The target was a DUF1993 domain-containing protein from Hypocreales.

Target sequence: MSYTLYDSSIILARDALKSLKAILKKAAEHSNADILTSARLYENMFPFSFQVFMVADIAQKVVARTSGMEPLSQERDLETFEAMQARIEQALEIVNKADKELISKRAEETVQVEIGGDKTAEMQSRNYVNGYALPVAFFHLLMAYAILRKEGVLLGKMDYLKSFLGQYLS

Starting antibody Fv, with heavy (HC) and light (LC) chains each numbered sequentially: VH: QVQLQESGPGLVKPSQTLSLTCSFSGFSLSTSSSGVGWIRQPSGKGLEWLAHIYRNDKTYYNPSLKSRLTISKDTSKNQVSLKITSVTAADTAVYFCARLSLNFYTLKDWGQGTLVTVSS VL: DIQMTQSTSSLSASVGDRVTITCRASQDITIFWSWYQQKPGKAVKLLIYYNFFLSSGVPSRFSGSGSGTDYTLTISSLQQEDFATYFCLQYRPNLATFGQGTKLEIK

Modelled complex:
Amino acid sequence: MSYTLYDSSIILARDALKSLKAILKKAAEHSNADILTSARLYENMFPFSFQVFMVADIAQKVVARTSGMEPLSQERDLETFEAMQARIEQALEIVNKADKELISKRAEETVQVEIGGDKTAEMQSRNYVNGYALPVAFFHLLMAYAILRKEGVLLGKMDYLKSFLGQYLS
Amino acid sequence: QVQLQESGPGLVKPSQTLSLTCSFSGFSLSTSSSGVGWIRQPSGKGLEWLAHIYRNDKTYYNPSLKSRLTISKDTSKNQVSLKITSVTAADTAVYFCARLSLNFYTLKDWGQGTLVTVSS
Amino acid sequence: DIQMTQSTSSLSASVGDRVTITCRASQDITIFWSWYQQKPGKAVKLLIYYNFFLSSGVPSRFSGSGSGTDYTLTISSLQQEDFATYFCLQYRPNLATFGQGTKLEIK
């Protein structure tokens, strides 16, 4: 029996992407969907589309960095629902192809992480996941939820939680 | 690929109305987080923002020129138009249209500009 | 109203130099700043947005920094193709304001 870095990183990243996909689907069906892409909680905060970008981007980066591979450099400005949907699917494809044994074997290997501005840091893969990548993923997923809720999209906690919890319910 | 092209009269007499058209492709005002804005540049001078319009028909104008400006769109033709009334020699400039990205409030793609001269 | 000032109208530098261009707002507006490059006969090009994000296709020698009322564009190793006029822009939904421009001359 082994609970590995793959289980604590890749599986949670996948579930975050699935959660984001579900709330984006509800956003696309909303009567005011046209304004949601650029909606934000406050005038100087990043828009909903950037929250989508960040969840997808950090998820593919988790796979690359825990696998010893180069992450994708991707366009930040997702200007349509189609672009956001495609980015989530691309990230899901990457996450679903992640090599469980490779990632688990590399759990204590150092990775280079960009932590803001032009600063980088070296840290073990497990510390990168626990201290940076998952917090970032969950922060932006919740920001996406909150922006949509502010704009009147009918979301409840189970819209967020189902993709994490539902697979474990009988 | 995003492209924008300005068209205008080239020469306009003082006191007349200047009409400009921006024709664009590679994005749609009905399905994207984009707007279209107009910027001008007198010879040897800086850039001056004039107006912009979003897909929800919200319009914004430079306050110093607002009484003379009208911006409008024709979504079916992928065109945005600007009218400037009561022109003077001070309105002689190169006029640009540009795609505004609402996500980050940037002028992301620009046309090459069209020169308009106000002269008798 | 917010005024944007690029106090340097012209700079001369050599290929390989590090160049910094500054822009100042008349008050602390703390939101969306962008930098644009204009060359004769070419469409204006977005370089930097949201203080420090590189626009697609912009070389990594370009960077942006700053906060509050003071912002900078840096070119870490000047190339011949970097000869141009550079404008800062502060933008809000109802107001867009350009700096006066800084002409960068090589040699």

Every structure and every effect on binding described here came from computation, not experiment.

The first design combined LC Y49→F and LC F53→I, and both together were predicted to be tolerated. Framework residue Y49 had only grazed target E75 and R76, so its hydroxyl probably contributed little. In CDR-L2, the smaller isoleucine kept the packing against target R76 but lost F46. The starting design remained the incumbent.

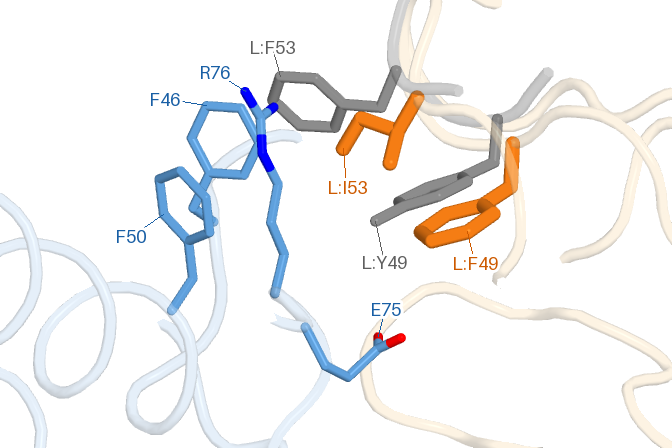
LC F53→I and Y49→F near target F46, F50, E75 and R76, with old side chains gray, new ones orange and target residues blue. In every panel, a dashed line is a polar contact in that particular model; the description keeps to bonds found in a majority of the models.

With HC R55→N and HC K108→N, predicted affinity fell sharply. R55 in CDR-H2 had packed against target D34 and hydrogen-bonded to its backbone, while K108 in CDR-H3 had formed salt bridges with target E75, D77 and E79. The variant could not be placed reliably on the target, and the pair was dropped without showing which edit was responsible.

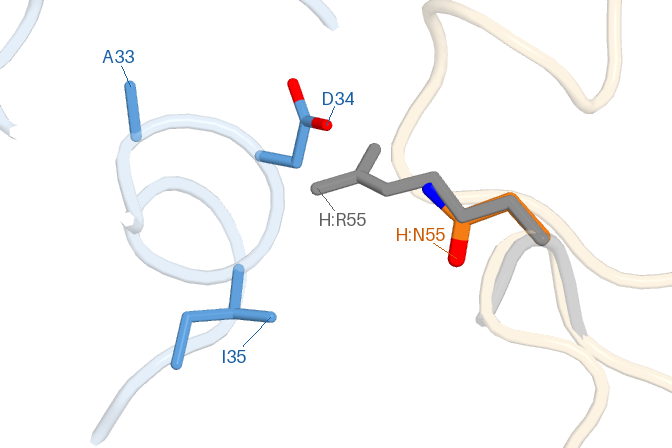
HC R55→N, overlaid on the earlier pose, beside target A33, D34 and I35.

HC K108→T, made alone, also underperformed badly in silico and gave no dependable model of the complex. Threonine, like asparagine, is short and neutral, so neither can replace a lysine reaching into a cluster of carboxylates. Losing that positive charge could explain both this result and the previous one. K108 stayed.

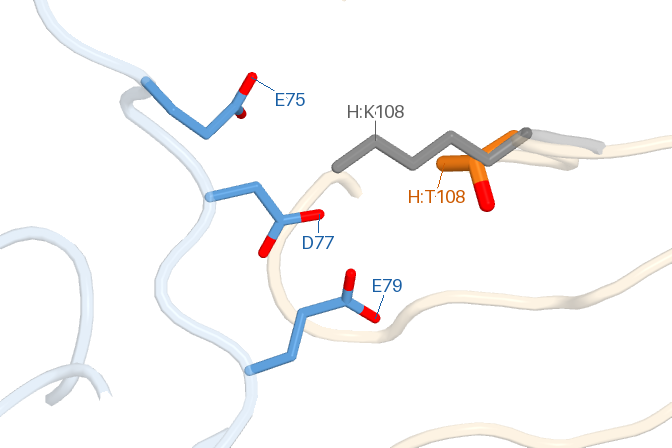
HC K108→T, overlaid on the earlier pose, beside target E75, D77 and E79.

HC S33→A was superior by the score and became the incumbent. In CDR-H1, serine had packed against target T37 and E79 and hydrogen-bonded to the E79 backbone. Alanine kept only the T37 contact, and HC N103 stopped packing against target D77. These losses did not explain the gain, although they suggested that the hydroxyl was dispensable.

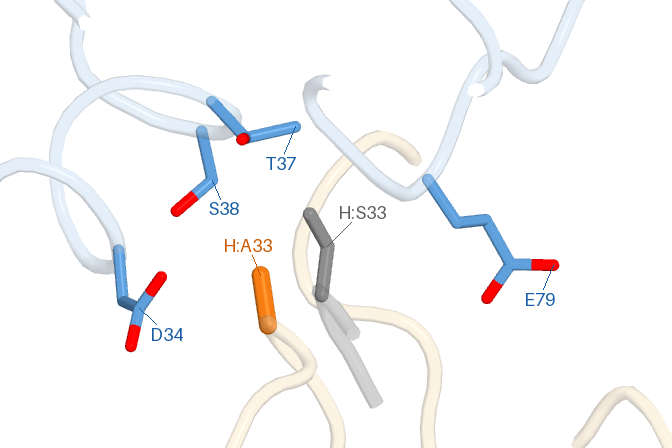
HC S33→A among target D34, T37, S38 and E79.

Pairing HC Y105→E with LC L54→G was predicted to be damaging. At CDR-H3 position 105, a salt bridge to target R40 replaced the tyrosine's packing on that residue. The glycine in CDR-L2 made a backbone hydrogen bond to target R76, which leucine had only brushed, and LC I31 lost target N44. The new polar bonds may not have repaid the lost packing, and neither edit was kept.

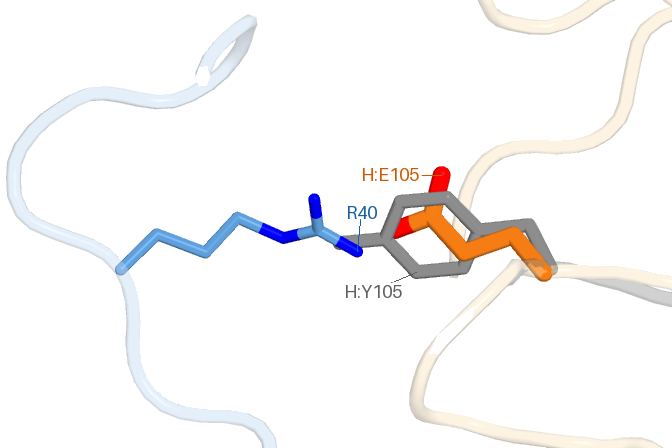
HC Y105→E next to target R40.

The design carrying LC F53→M and LC Y91→H outperformed the incumbent in silico and replaced it. Methionine lay against target F46, F50 and R76, just as phenylalanine had in the incumbent's model. Position 91 in CDR-L3 had no lasting target contact before or after. A flexible, nonpolar methionine might fit that aromatic patch more comfortably, but the contacts gave no clear explanation and neither edit could be credited alone.

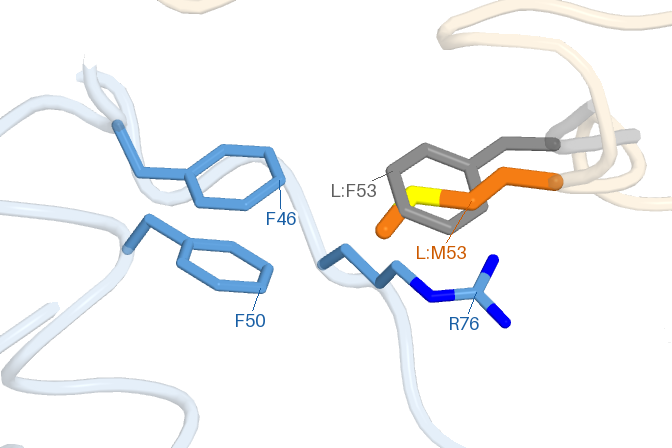
LC F53→M against target F46, F50 and R76.

Predicted affinity rose again with LC Y50→V and LC L54→W, and both were carried forward. Position 50 gave up its packing on target F46, and position 54 lost the backbone hydrogen bond to target R76 that it made in the incumbent. Elsewhere, HC F104 gained target P47 and HC R55 gained target I35. Target E79 exchanged hydrogen bonds with HC S32, A33 and S34 for one with HC S101. The benefit was plausibly indirect, with the altered CDR-L2 letting the heavy chain settle differently.

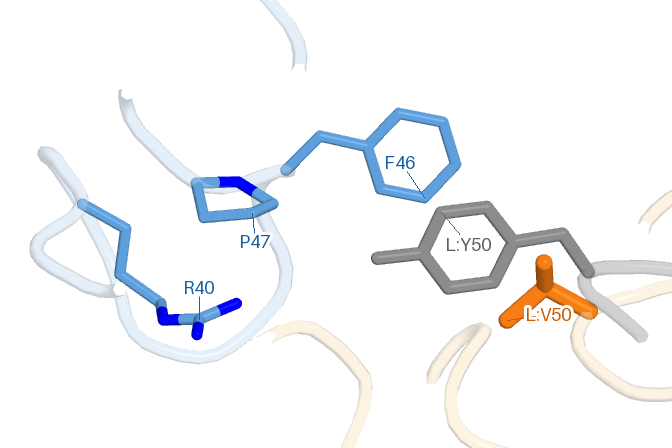
LC Y50→V near target R40, F46 and P47.

HC A33→L together with HC R99→H proved far inferior by the score. The bulkier leucine packed against target D34 and I35 instead of T37, while HC R55 lost I35. At the base of CDR-H3, the shorter, mostly neutral histidine reduced the salt bridge with target E79 to a hydrogen bond, and HC S101 and K108 also lost contacts with E79. Crowding, lost charge or both could have been responsible, and the incumbent stood.

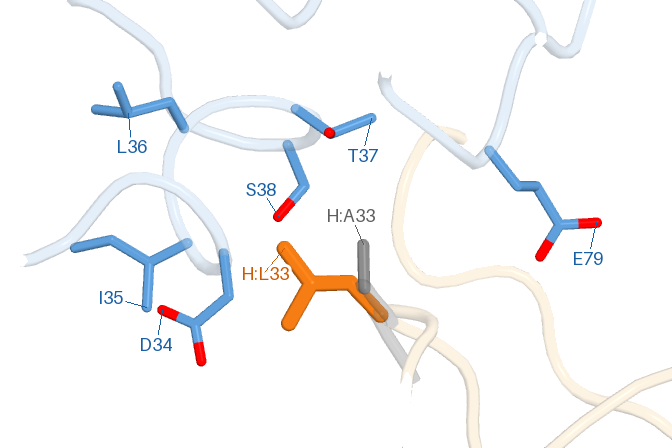
HC A33→L among target D34, I35, L36, T37, S38 and E79.

Next came LC I31→T and LC Y49→R, which underperformed in silico. Isoleucine in CDR-L1 had rested on target N44 and F46, whereas the smaller, more polar threonine hardly reached them. Arginine traded the hydrogen bond that Y49 had by then formed with target D77 for a salt bridge to E75. LC F52 also lost target F46, so thinner coverage of that ring may have outweighed the new charge pair. Both edits were discarded.

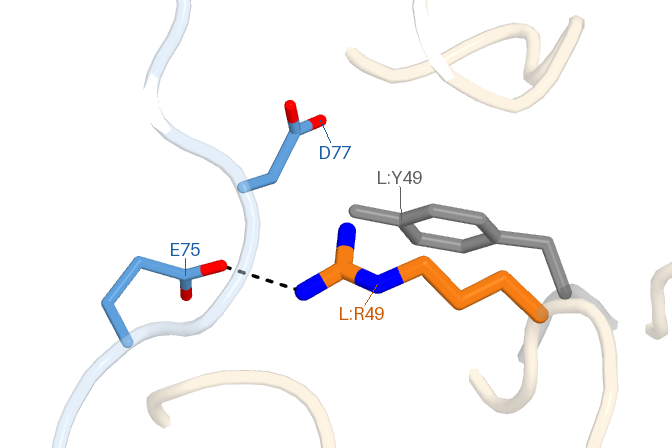
LC Y49→R beside target E75 and D77.

LC I31→W with LC F32→R left predicted affinity essentially unchanged. Tryptophan covered target N44, M45 and F46 and hydrogen-bonded to the N44 backbone. Its neighbor in CDR-L1 went from packing on N44 to merely skimming target E43 and N44. A gain at one position may have offset a loss at the other, and the incumbent was retained.

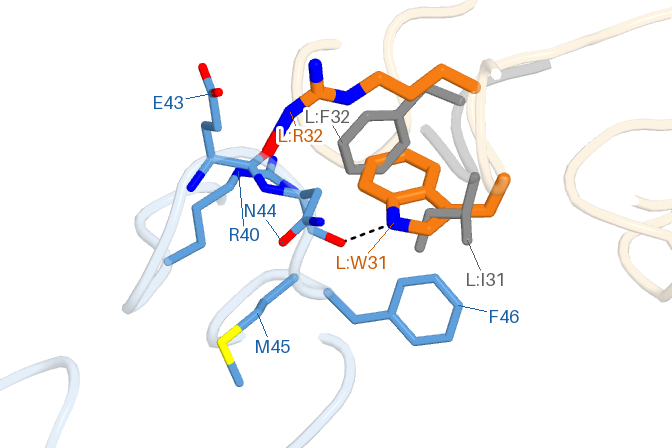
LC I31→W and F32→R near target R40, E43, N44, M45 and F46.

The CDR-H3 edits HC L102→V and HC F104→I were predicted to be severely damaging. Valine preserved the hydrogen bond to target R40, as expected for a bond made through the backbone. Isoleucine, however, touched only target D77, where phenylalanine had also reached F46, P47 and F50. A flat ring suits such aromatic and proline surfaces, making its removal the likelier cause, though it was not tested alone. Neither edit was adopted.

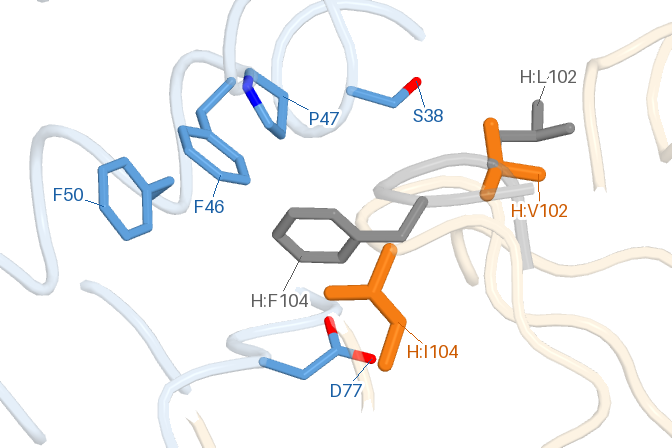
HC F104→I and L102→V near target S38, F46, P47, F50 and D77.

Predicted affinity dropped steeply with HC N103→D and LC L95→P, and no trustworthy pose emerged. N103 in CDR-H3 had packed on target P47 and hydrogen-bonded to R40, S49, D77 and the L78 backbone. Aspartate has a similar shape, but lacks the amide's donor group and would put a negative charge beside D77. L95 had no stable target contact, though proline could have distorted CDR-L3. The pair was set aside.

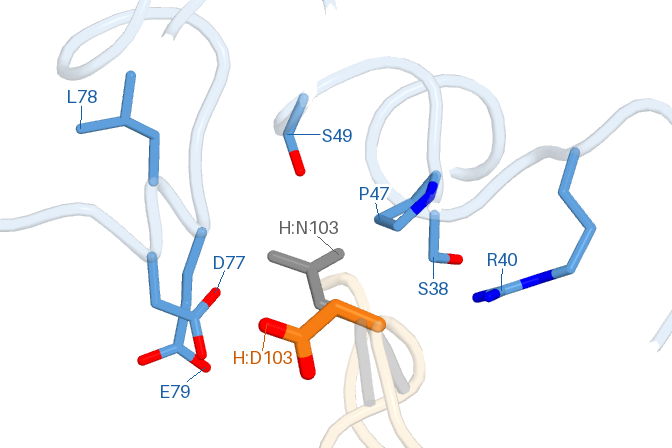
HC N103→D, overlaid on the earlier pose, among target S38, R40, P47, S49, D77, L78 and E79.

A design with HC S101→D and LC I31→V fell far below the incumbent by the score and was not kept. Serine in CDR-H3 had hydrogen-bonded to target E79, whereas aspartate sat close to both D77 and E79, where like charges would repel. Valine lost isoleucine's hold on target N44 and F46, and LC Y49 lost its bond to target D77. Repulsion was a plausible contributor, alongside the reduced packing.

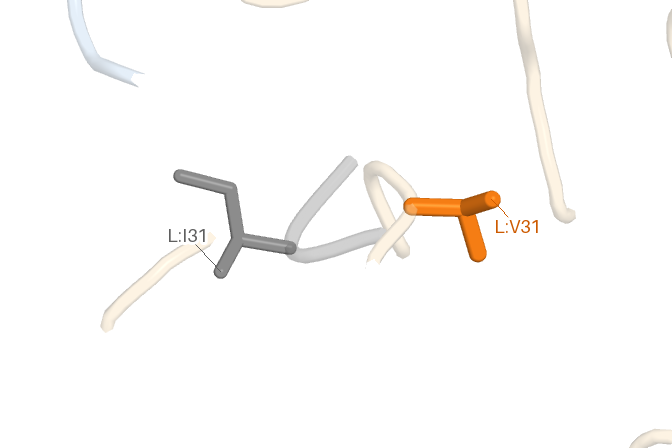
LC I31→V, with the old binder overlaid on the new pose and no target residue near enough to draw.

HC Y105→R, combined with the same LC I31→V, also underperformed in silico, though less severely. Arginine hydrogen-bonded to the backbone of target E43 but brought a positive charge close to target R40, on which tyrosine had packed. Valine kept target N44 and lost F46. Both charges had now fared poorly at position 105, hinting that the ring mattered, although each came with a second edit. The incumbent stayed.

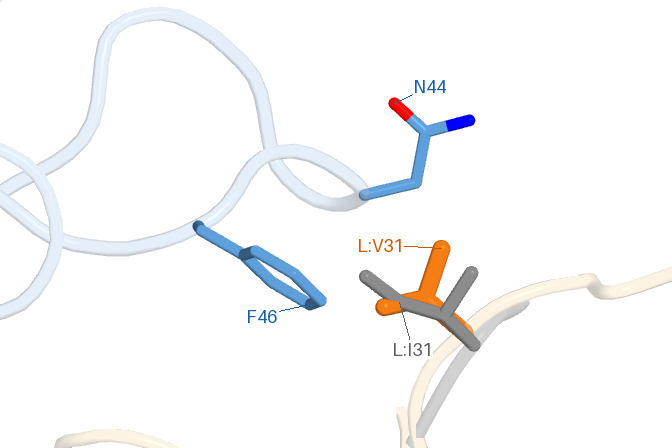
LC I31→V beside target N44 and F46.

HC R55→H was predicted to be tolerated, with no clear gain over the incumbent. Histidine lost the salt bridge that arginine had by then made with target D34 but still packed on I35. HC A33 picked up target I35, and LC F32 gained target F46. The salt bridge therefore seemed dispensable, though the edit was not carried forward.

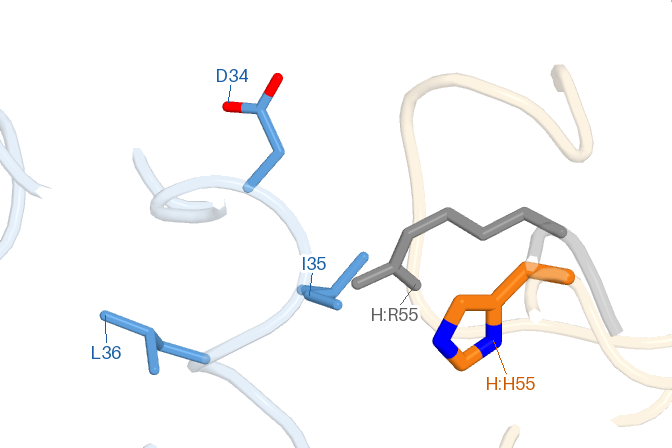
HC R55→H beside target D34, I35 and L36.

The best design overall carried HC S33→A and LC Y50→V, F53→M, L54→W and Y91→H. It was far superior to the start by the score, and its interface was modelled with confidence.

Final sequence: VH: QVQLQESGPGLVKPSQTLSLTCSFSGFSLSTSASGVGWIRQPSGKGLEWLAHIYRNDKTYYNPSLKSRLTISKDTSKNQVSLKITSVTAADTAVYFCARLSLNFYTLKDWGQGTLVTVSS VL: DIQMTQSTSSLSASVGDRVTITCRASQDITIFWSWYQQKPGKAVKLLIYVNFMWSSGVPSRFSGSGSGTDYTLTISSLQQEDFATYFCLQHRPNLATFGQGTKLEIK

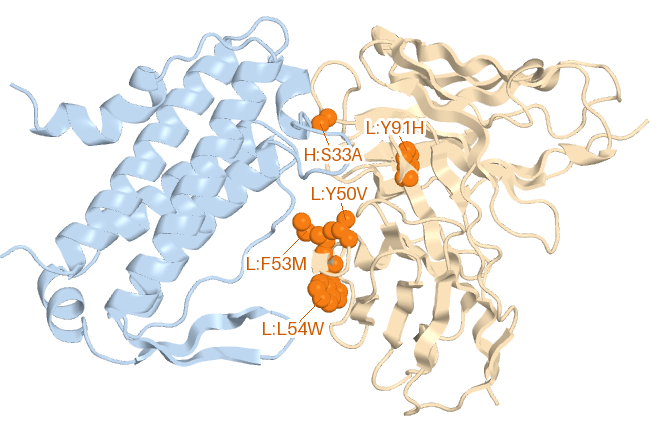
The final complex, with the target pale blue, the binder pale orange and side chains that differ from the start as orange spheres.

Taken together, the predictions favored an interface carried by CDR-H3. The target's acidic D77 and E79 called for positive charge, most clearly lysine at HC 108 and probably arginine at HC 99, along with neutral hydrogen-bonding residues, serine at HC 101 and asparagine at HC 103. Target F46, P47 and F50 suited an aromatic ring at HC 104, supported by LC F52 and M53. Target R40 was best served by tyrosine at HC 105 and the backbone of HC 102 and 103, and target N44 and F46 by a sizeable hydrophobic residue at LC 31.

At the edges, the models favored a small alanine at HC 33 and accepted arginine or histidine at HC 55. LC V50 and W54 were favored as a pair despite making no steady contact themselves. The changes to avoid, mostly inferred from paired edits, were removing the positive charges near target D77 and E79, placing aspartate beside them, shrinking HC 104 or LC 31, and giving up packing for a new salt bridge.